Interviewer: What chemical problem does this site on bacterial 6-carboxy-5,6,7,8-tetrahydropterin synthase pose?

Designer: It mixes exposed strand backbone with histidines, leucines and glutamates, so a binder must cover greasy patches without stranding polar groups. Every structure and binding effect here is computed, not measured, and may be mistaken.

Interviewer: The target sequence is MYEVTIIKSFSAAHLLTEIGGKCEELHGHNFKVEVTVGADTLTEEGILIDFRLVKKWLKEILDEMDHQHLNDLPFFAGKNPSSENIAYHVYSAMQARAKTSGVAVIRVKVWESESAAVSYSDER

The starting minibinder is GIRLDDAKREQESKGYKVYIVYPKLGPVLMFKAPDPKDPTRLITYFYFFDKKNILIRIQPKPAFPQ

Structure prediction before any mutation:
Amino acid sequence: MYEVTIIKSFSAAHLLTEIGGKCEELHGHNFKVEVTVGADTLTEEGILIDFRLVKKWLKEILDEMDHQHLNDLPFFAGKNPSSENIAYHVYSAMQARAKTSGVAVIRVKVWESESAAVSYSDER
Amino acid sequence: GIRLDDAKREQESKGYKVYIVYPKLGPVLMFKAPDPKDPTRLITYFYFFDKKNILIRIQPKPAFPQ
């Protein structure tokens, strides 16, 4: 299997609501998002997929979250916009775009800091 | 306390593009500026305000005490 990885960043504020009495407080993060797509075969030109296309898809998805209060976005309605739910959202949105391009989304990794990341992948 | 409008004007006067969102807990002002840990990179700073538009917290914190 061949894989292509694209990395882009976005910045947003979010509030995570916890049961158990912790103070709720807004947090800001400079998120780094790493998306890996893959397939077993190459195009006739010998490439998996044009990097520019994958970059465009990711940019479109992240632009909807960039400089936002994530809790107000409709795709986080009823959910905490945690790094886990961000990773799942990006995965799902990328997969919808990849469906007709001969590649599958393998995983999405979301770094909320230099030392903490969440990965989401579908079970195969 | 620093007011939201004054903070906005100050960052704009430095040439930064300012974004503001209005959560229930109070406004959040955002702008990109050099990372204190690596000035060759830009990061987003977050200014958090109370419901009276007074600044209460900054992320990331300044690299040096003020």

Say we change the binder's phenylalanine 48 to tryptophan and arginine 57 to aspartate. Gain, loss or no real change?

Designer: A large predicted loss, with no reliable binding pose. Phe48, on the binder's third strand, normally rests against target Leu26 and His27. Arg57, on the fourth, forms a salt bridge with target Glu25 and hydrogen-bonds to the Leu26 backbone. Tryptophan may crowd the site, while aspartate brings like charges together.

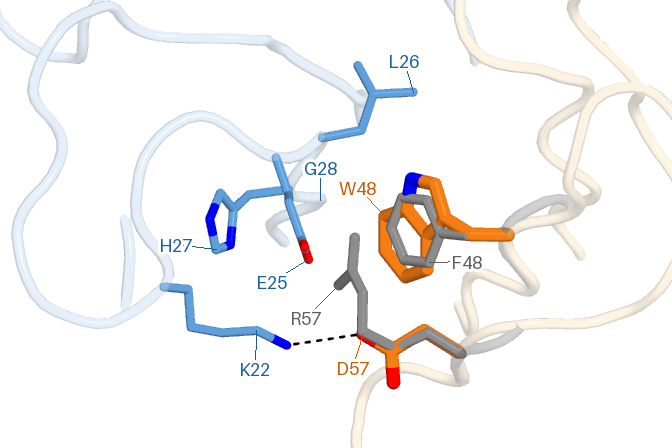
Phenylalanine 48 to tryptophan and arginine 57 to aspartate near target Glu25, Leu26 and His27, with old side chains gray, new ones orange and target residues blue. Only one of the repeated predictions is pictured each time, with dashes for its possible hydrogen bonds; the discussion ignores those that don't recur across predictions.

Interviewer: Would tyrosine 19 to alanine, with arginine 57 to aspartate, give me a better binder?

Designer: No, a worse one is predicted. Ala19, on our first strand, still touches target His67, but Asp57 finds no steady partner. New contacts with target Leu15, Leu26 and Ser11 apparently fail to compensate.

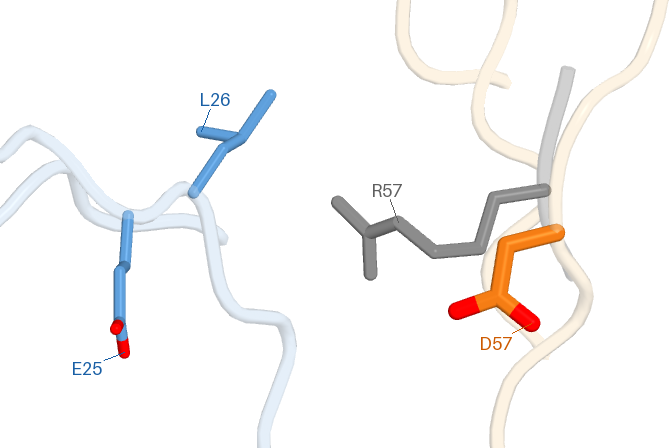
Arginine 57 to aspartate beside target Glu25 and Leu26.

Interviewer: Characterise the effect of leucine 25 to alanine with phenylalanine 46 to proline.

Designer: Very unfavourable: the prediction finds no dependable pose. Our loop residue Leu25 ordinarily meets target Leu15 and Leu26, while our Phe46 covers target Ala12, Gly28 and His29. Both substitutions remove hydrophobic surface, and proline may distort the third strand.

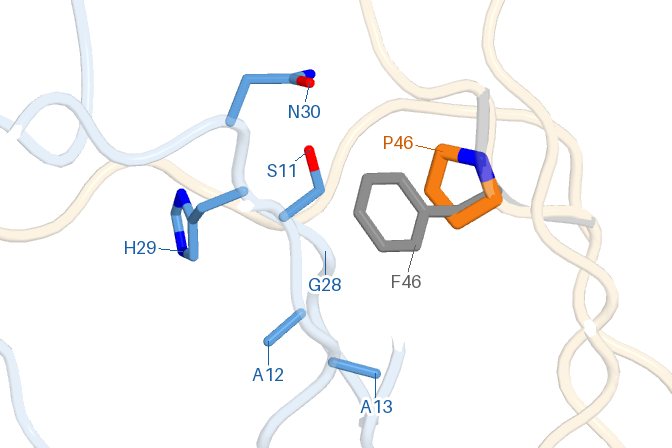
Phenylalanine 46 to proline, overlaid on the earlier pose, near target Ala12, Gly28 and His29.

Interviewer: Does isoleucine 43 to threonine with phenylalanine 46 to leucine make a better or worse binder?

Designer: Much worse, with no trustworthy pose predicted. Our Ile43 only grazes target Asn30, so I suspect the neighbouring ring matters more. Leucine lacks a flat face to lay over target Gly28, though neither substitution is isolated.

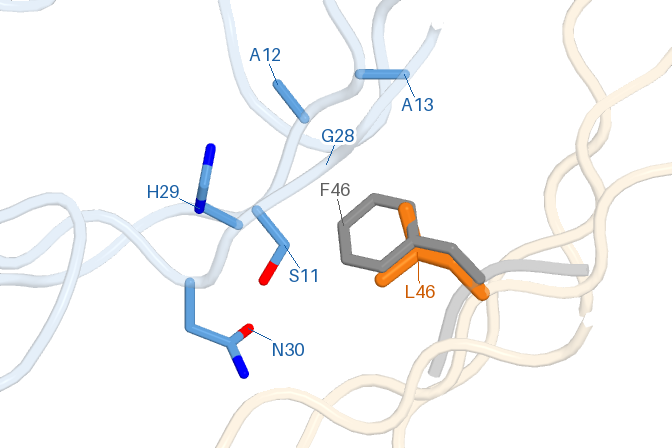
Phenylalanine 46 to leucine near target Ala12, Gly28 and His29.

Interviewer: Does tyrosine 19 to asparagine with phenylalanine 48 to lysine make it stick better?

Designer: No, predicted binding is far worse, and the pose becomes uncertain. The rings against target His67, Leu26 and His27 give way to polar groups, which are probably costly to bury.

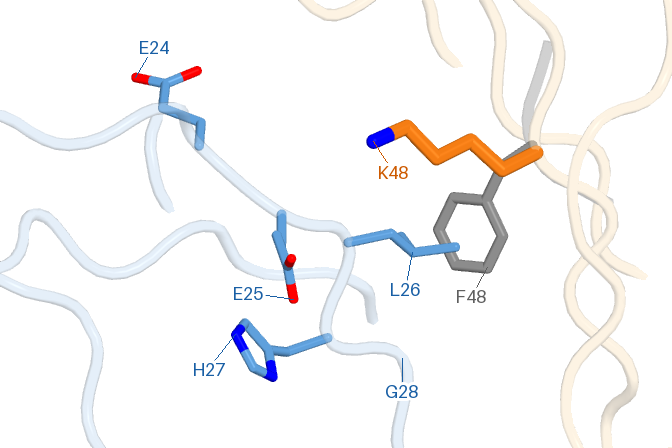
Phenylalanine 48 to lysine near target Leu26 and His27.

Interviewer: Say we introduce tyrosine 19 to leucine and alanine 63 to valine. Gain or loss?

Designer: A predicted gain, and this becomes the working design. Leu19 keeps the contact with target His67, and Val63, in our terminal loop, now brushes target Asn30. Our Lys32 replaces Thr44 in hydrogen-bonding to target Ser11, and our Lys61 and Pro62 take over its backbone bonding to target Asn30. The fourth strand may be seated better, but neither substitution earns sole credit.

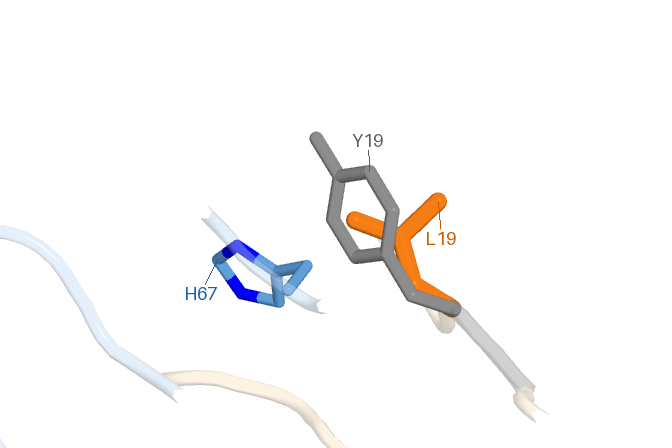
Tyrosine 19 to leucine beside target His67.

Interviewer: Would phenylalanine 46 to tryptophan with lysine 61 to glutamate improve on that?

Designer: No, the variant is predicted to be far worse and has no convincing pose. Our Phe46 sits against target Gly28 and His29, where tryptophan may be too bulky. Our Lys61 also leans on that glycine, so either substitution could contribute.

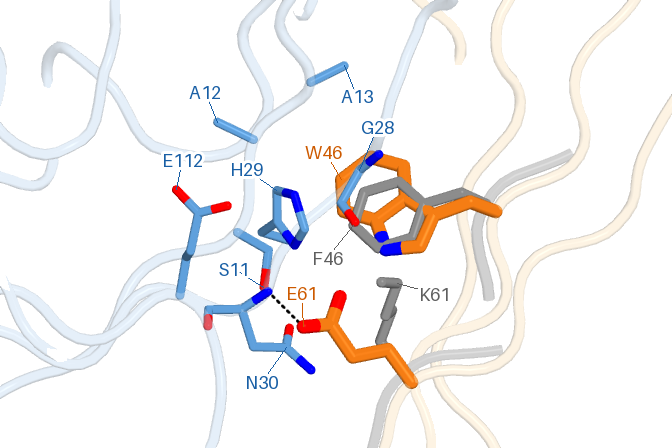
Phenylalanine 46 to tryptophan and lysine 61 to glutamate near target Gly28, His29 and Asn30.

Interviewer: Characterise lysine 17 to glutamate with lysine 61 to glutamate.

Designer: Neutral: predicted binding is about the same, so the working design stays. Our position 17 has no steady target contact either way. Glu61 keeps the backbone bond to target Asn30, which needs no particular charge, and our Gln59 takes over packing against target Gly28. That tolerance points to tryptophan as the previous variant's problem.

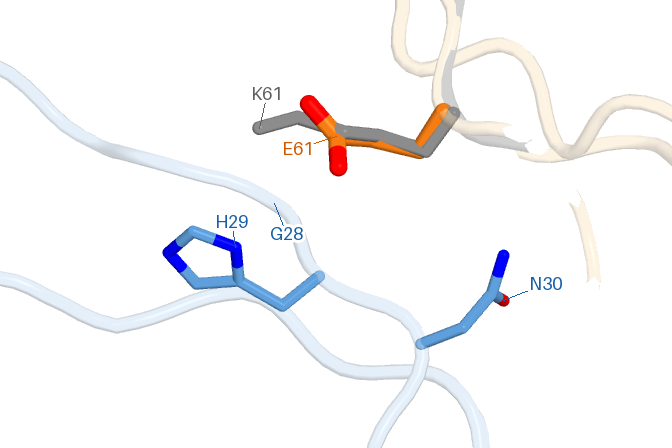
Lysine 61 to glutamate near target Gly28, His29 and Asn30.

Interviewer: Is the binder better or worse with lysine 61 to glutamate and proline 62 to leucine?

Designer: Far worse in the prediction, without a credible pose. Since Glu61 can be tolerated, suspicion falls on losing our Pro62, whose ring may hold the backbone in shape for bonding to target Asn30.

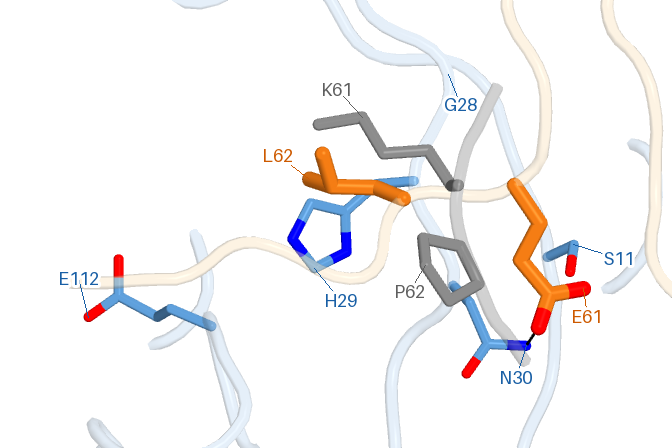
Lysine 61 to glutamate and proline 62 to leucine near target Gly28 and Asn30.

Interviewer: Do lysine 61 to methionine and phenylalanine 64 to glutamine improve binding?

Designer: No, modelled binding falls sharply. Met61 keeps the backbone bond to target Asn30. But Phe64, in our terminal loop, spans target Asn30 to Lys32 and Trp111 to Glu114. Glutamine packs only against target Ser113 and Glu114, and its hydrogen bond to the Asn30 backbone seems poor compensation.

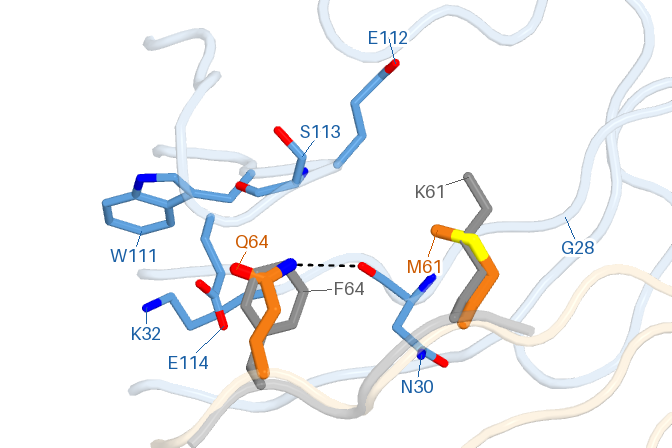
Phenylalanine 64 to glutamine and lysine 61 to methionine near target Asn30, Trp111, Ser113 and Glu114.

Interviewer: Say we make phenylalanine 48 to asparagine and lysine 61 to isoleucine. Gain or loss?

Designer: A large predicted loss, leaving the pose unresolved. Small, polar asparagine probably cannot cover target Leu26 and His27 as the ring does. Branched isoleucine might also fit badly beside target Gly28.

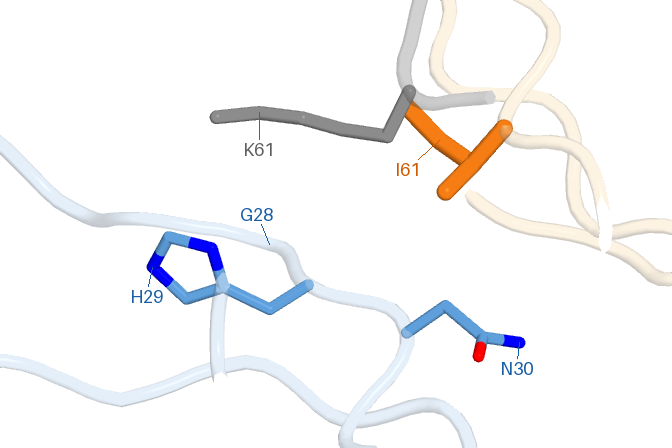
Lysine 61 to isoleucine near target Gly28, His29 and Asn30.

Interviewer: Would ordering glutamine 59 to lysine with proline 62 to tyrosine get me a better binder?

Designer: No, a much worse one is expected, with no reliable pose. Our Gln59 hydrogen-bonds to the target's Gly28 backbone, and Pro62 bonds to target Asn30. Changing both may unseat the fourth strand.

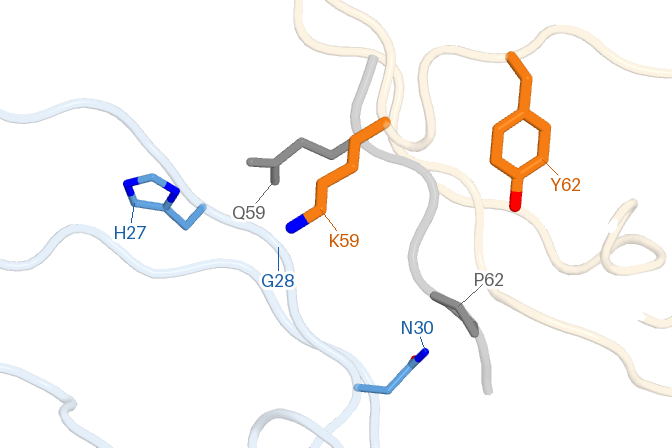
Proline 62 to tyrosine and glutamine 59 to lysine, overlaid on the earlier pose, near target His27, Gly28 and Asn30.

Interviewer: Characterise arginine 57 to alanine with lysine 61 to leucine.

Designer: Strongly unfavourable, with no dependable pose computed. Alanine can supply neither the salt bridge to target Glu25 nor the hydrogen bond to target Leu26. Leucine's share of the damage is unclear.

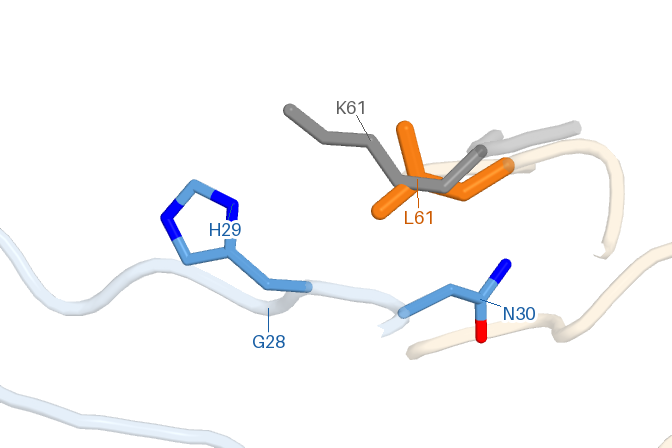
Lysine 61 to leucine near target Gly28, His29 and Asn30.

Interviewer: Better or worse with leucine 19 to alanine and proline 65 to isoleucine?

Designer: Far worse, as predicted. Ala19 still touches target His67, while Ile65 loses proline's faint contact with target Glu114. Our Arg41 loses its salt bridge to that glutamate, and our Thr44 regains its starting contacts, displacing our Lys32 from target Ser11. The earlier rearrangement seems partly undone, though the contacts hardly explain so large a drop.

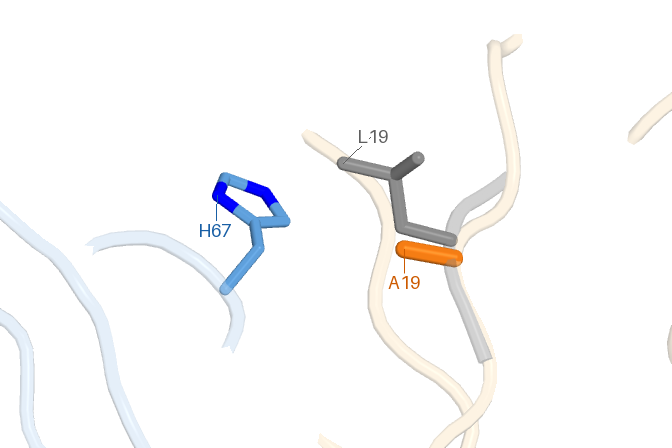
Leucine 19 to alanine beside target His67.

Interviewer: Does phenylalanine 48 to tyrosine with arginine 57 to lysine make it stick better?

Designer: No, predicted binding is worse. Tyr48 keeps target Leu26 but loses His27, and hydrogen-bonds to the target's Gly28 backbone while our Gln59 lets go. Lys57 makes no steady contact, suggesting that charge alone cannot replace arginine's reach and forked tip. A new salt bridge from our Lys24 to target Glu24 does not rescue the variant.

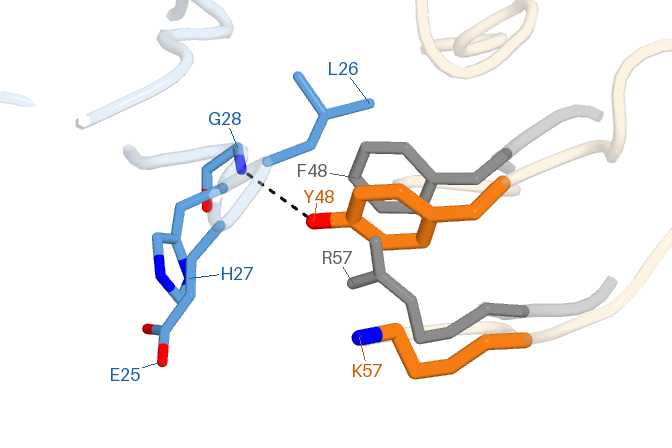
Phenylalanine 48 to tyrosine and arginine 57 to lysine near target Glu25, Leu26, His27 and Gly28.

Interviewer: Say we introduce leucine 19 to tyrosine and lysine 61 to glutamate. Gain or loss?

Designer: A predicted gain, and both are kept. Tyr19 puts a ring back against target His67. Glu61 retains the backbone bond to target Asn30, and our Gln59 packs against target Gly28, although our Arg41 loses its salt bridge to target Glu114. Glu61 was part of a neutral pair earlier, which hints that tyrosine helps without proving it.

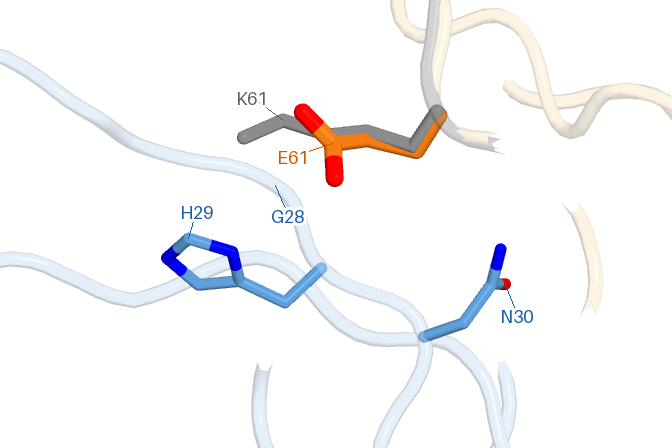
Lysine 61 to glutamate near target Gly28, His29 and Asn30.

Interviewer: Which design is best overall?

Designer: That last variant, predicted with a confident interface and far better binding than the start. Its net substitutions are lysine 61 to glutamate and alanine 63 to valine.

Its sequence is GIRLDDAKREQESKGYKVYIVYPKLGPVLMFKAPDPKDPTRLITYFYFFDKKNILIRIQPEPVFPQ

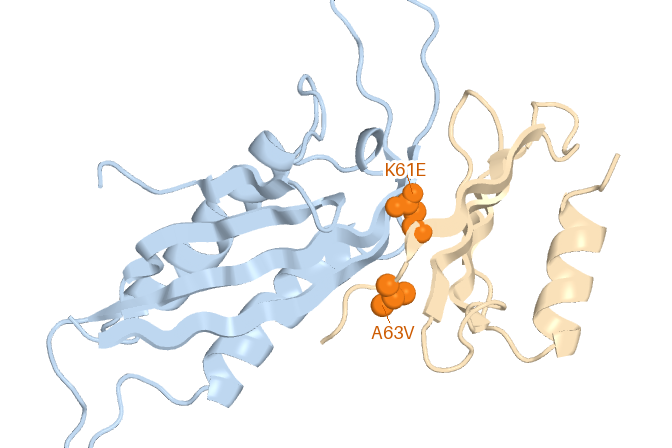
The final complex, with the target pale blue, the binder pale orange and side chains differing from the start as orange spheres.

Interviewer: What does this target want from a binder?

Designer: The predictions favor phenylalanine at binder positions 46, 48 and 64, covering the target's Gly28, Leu26 and Trp111 regions. They favor our Arg57 against target Glu25, Gln59 at target Gly28, and backbone bonds from our Glu61 and Pro62 to target Asn30, with Val63 alongside. Our position 19 suits tyrosine or leucine against target His67, and our Leu25 supplies hydrophobic cover nearby.

Because substitutions come in pairs, individual blame remains an inference. Still, the predictions argue against resizing those phenylalanines or making them polar, replacing Pro62 or Pro65, and exchanging Arg57, even for lysine.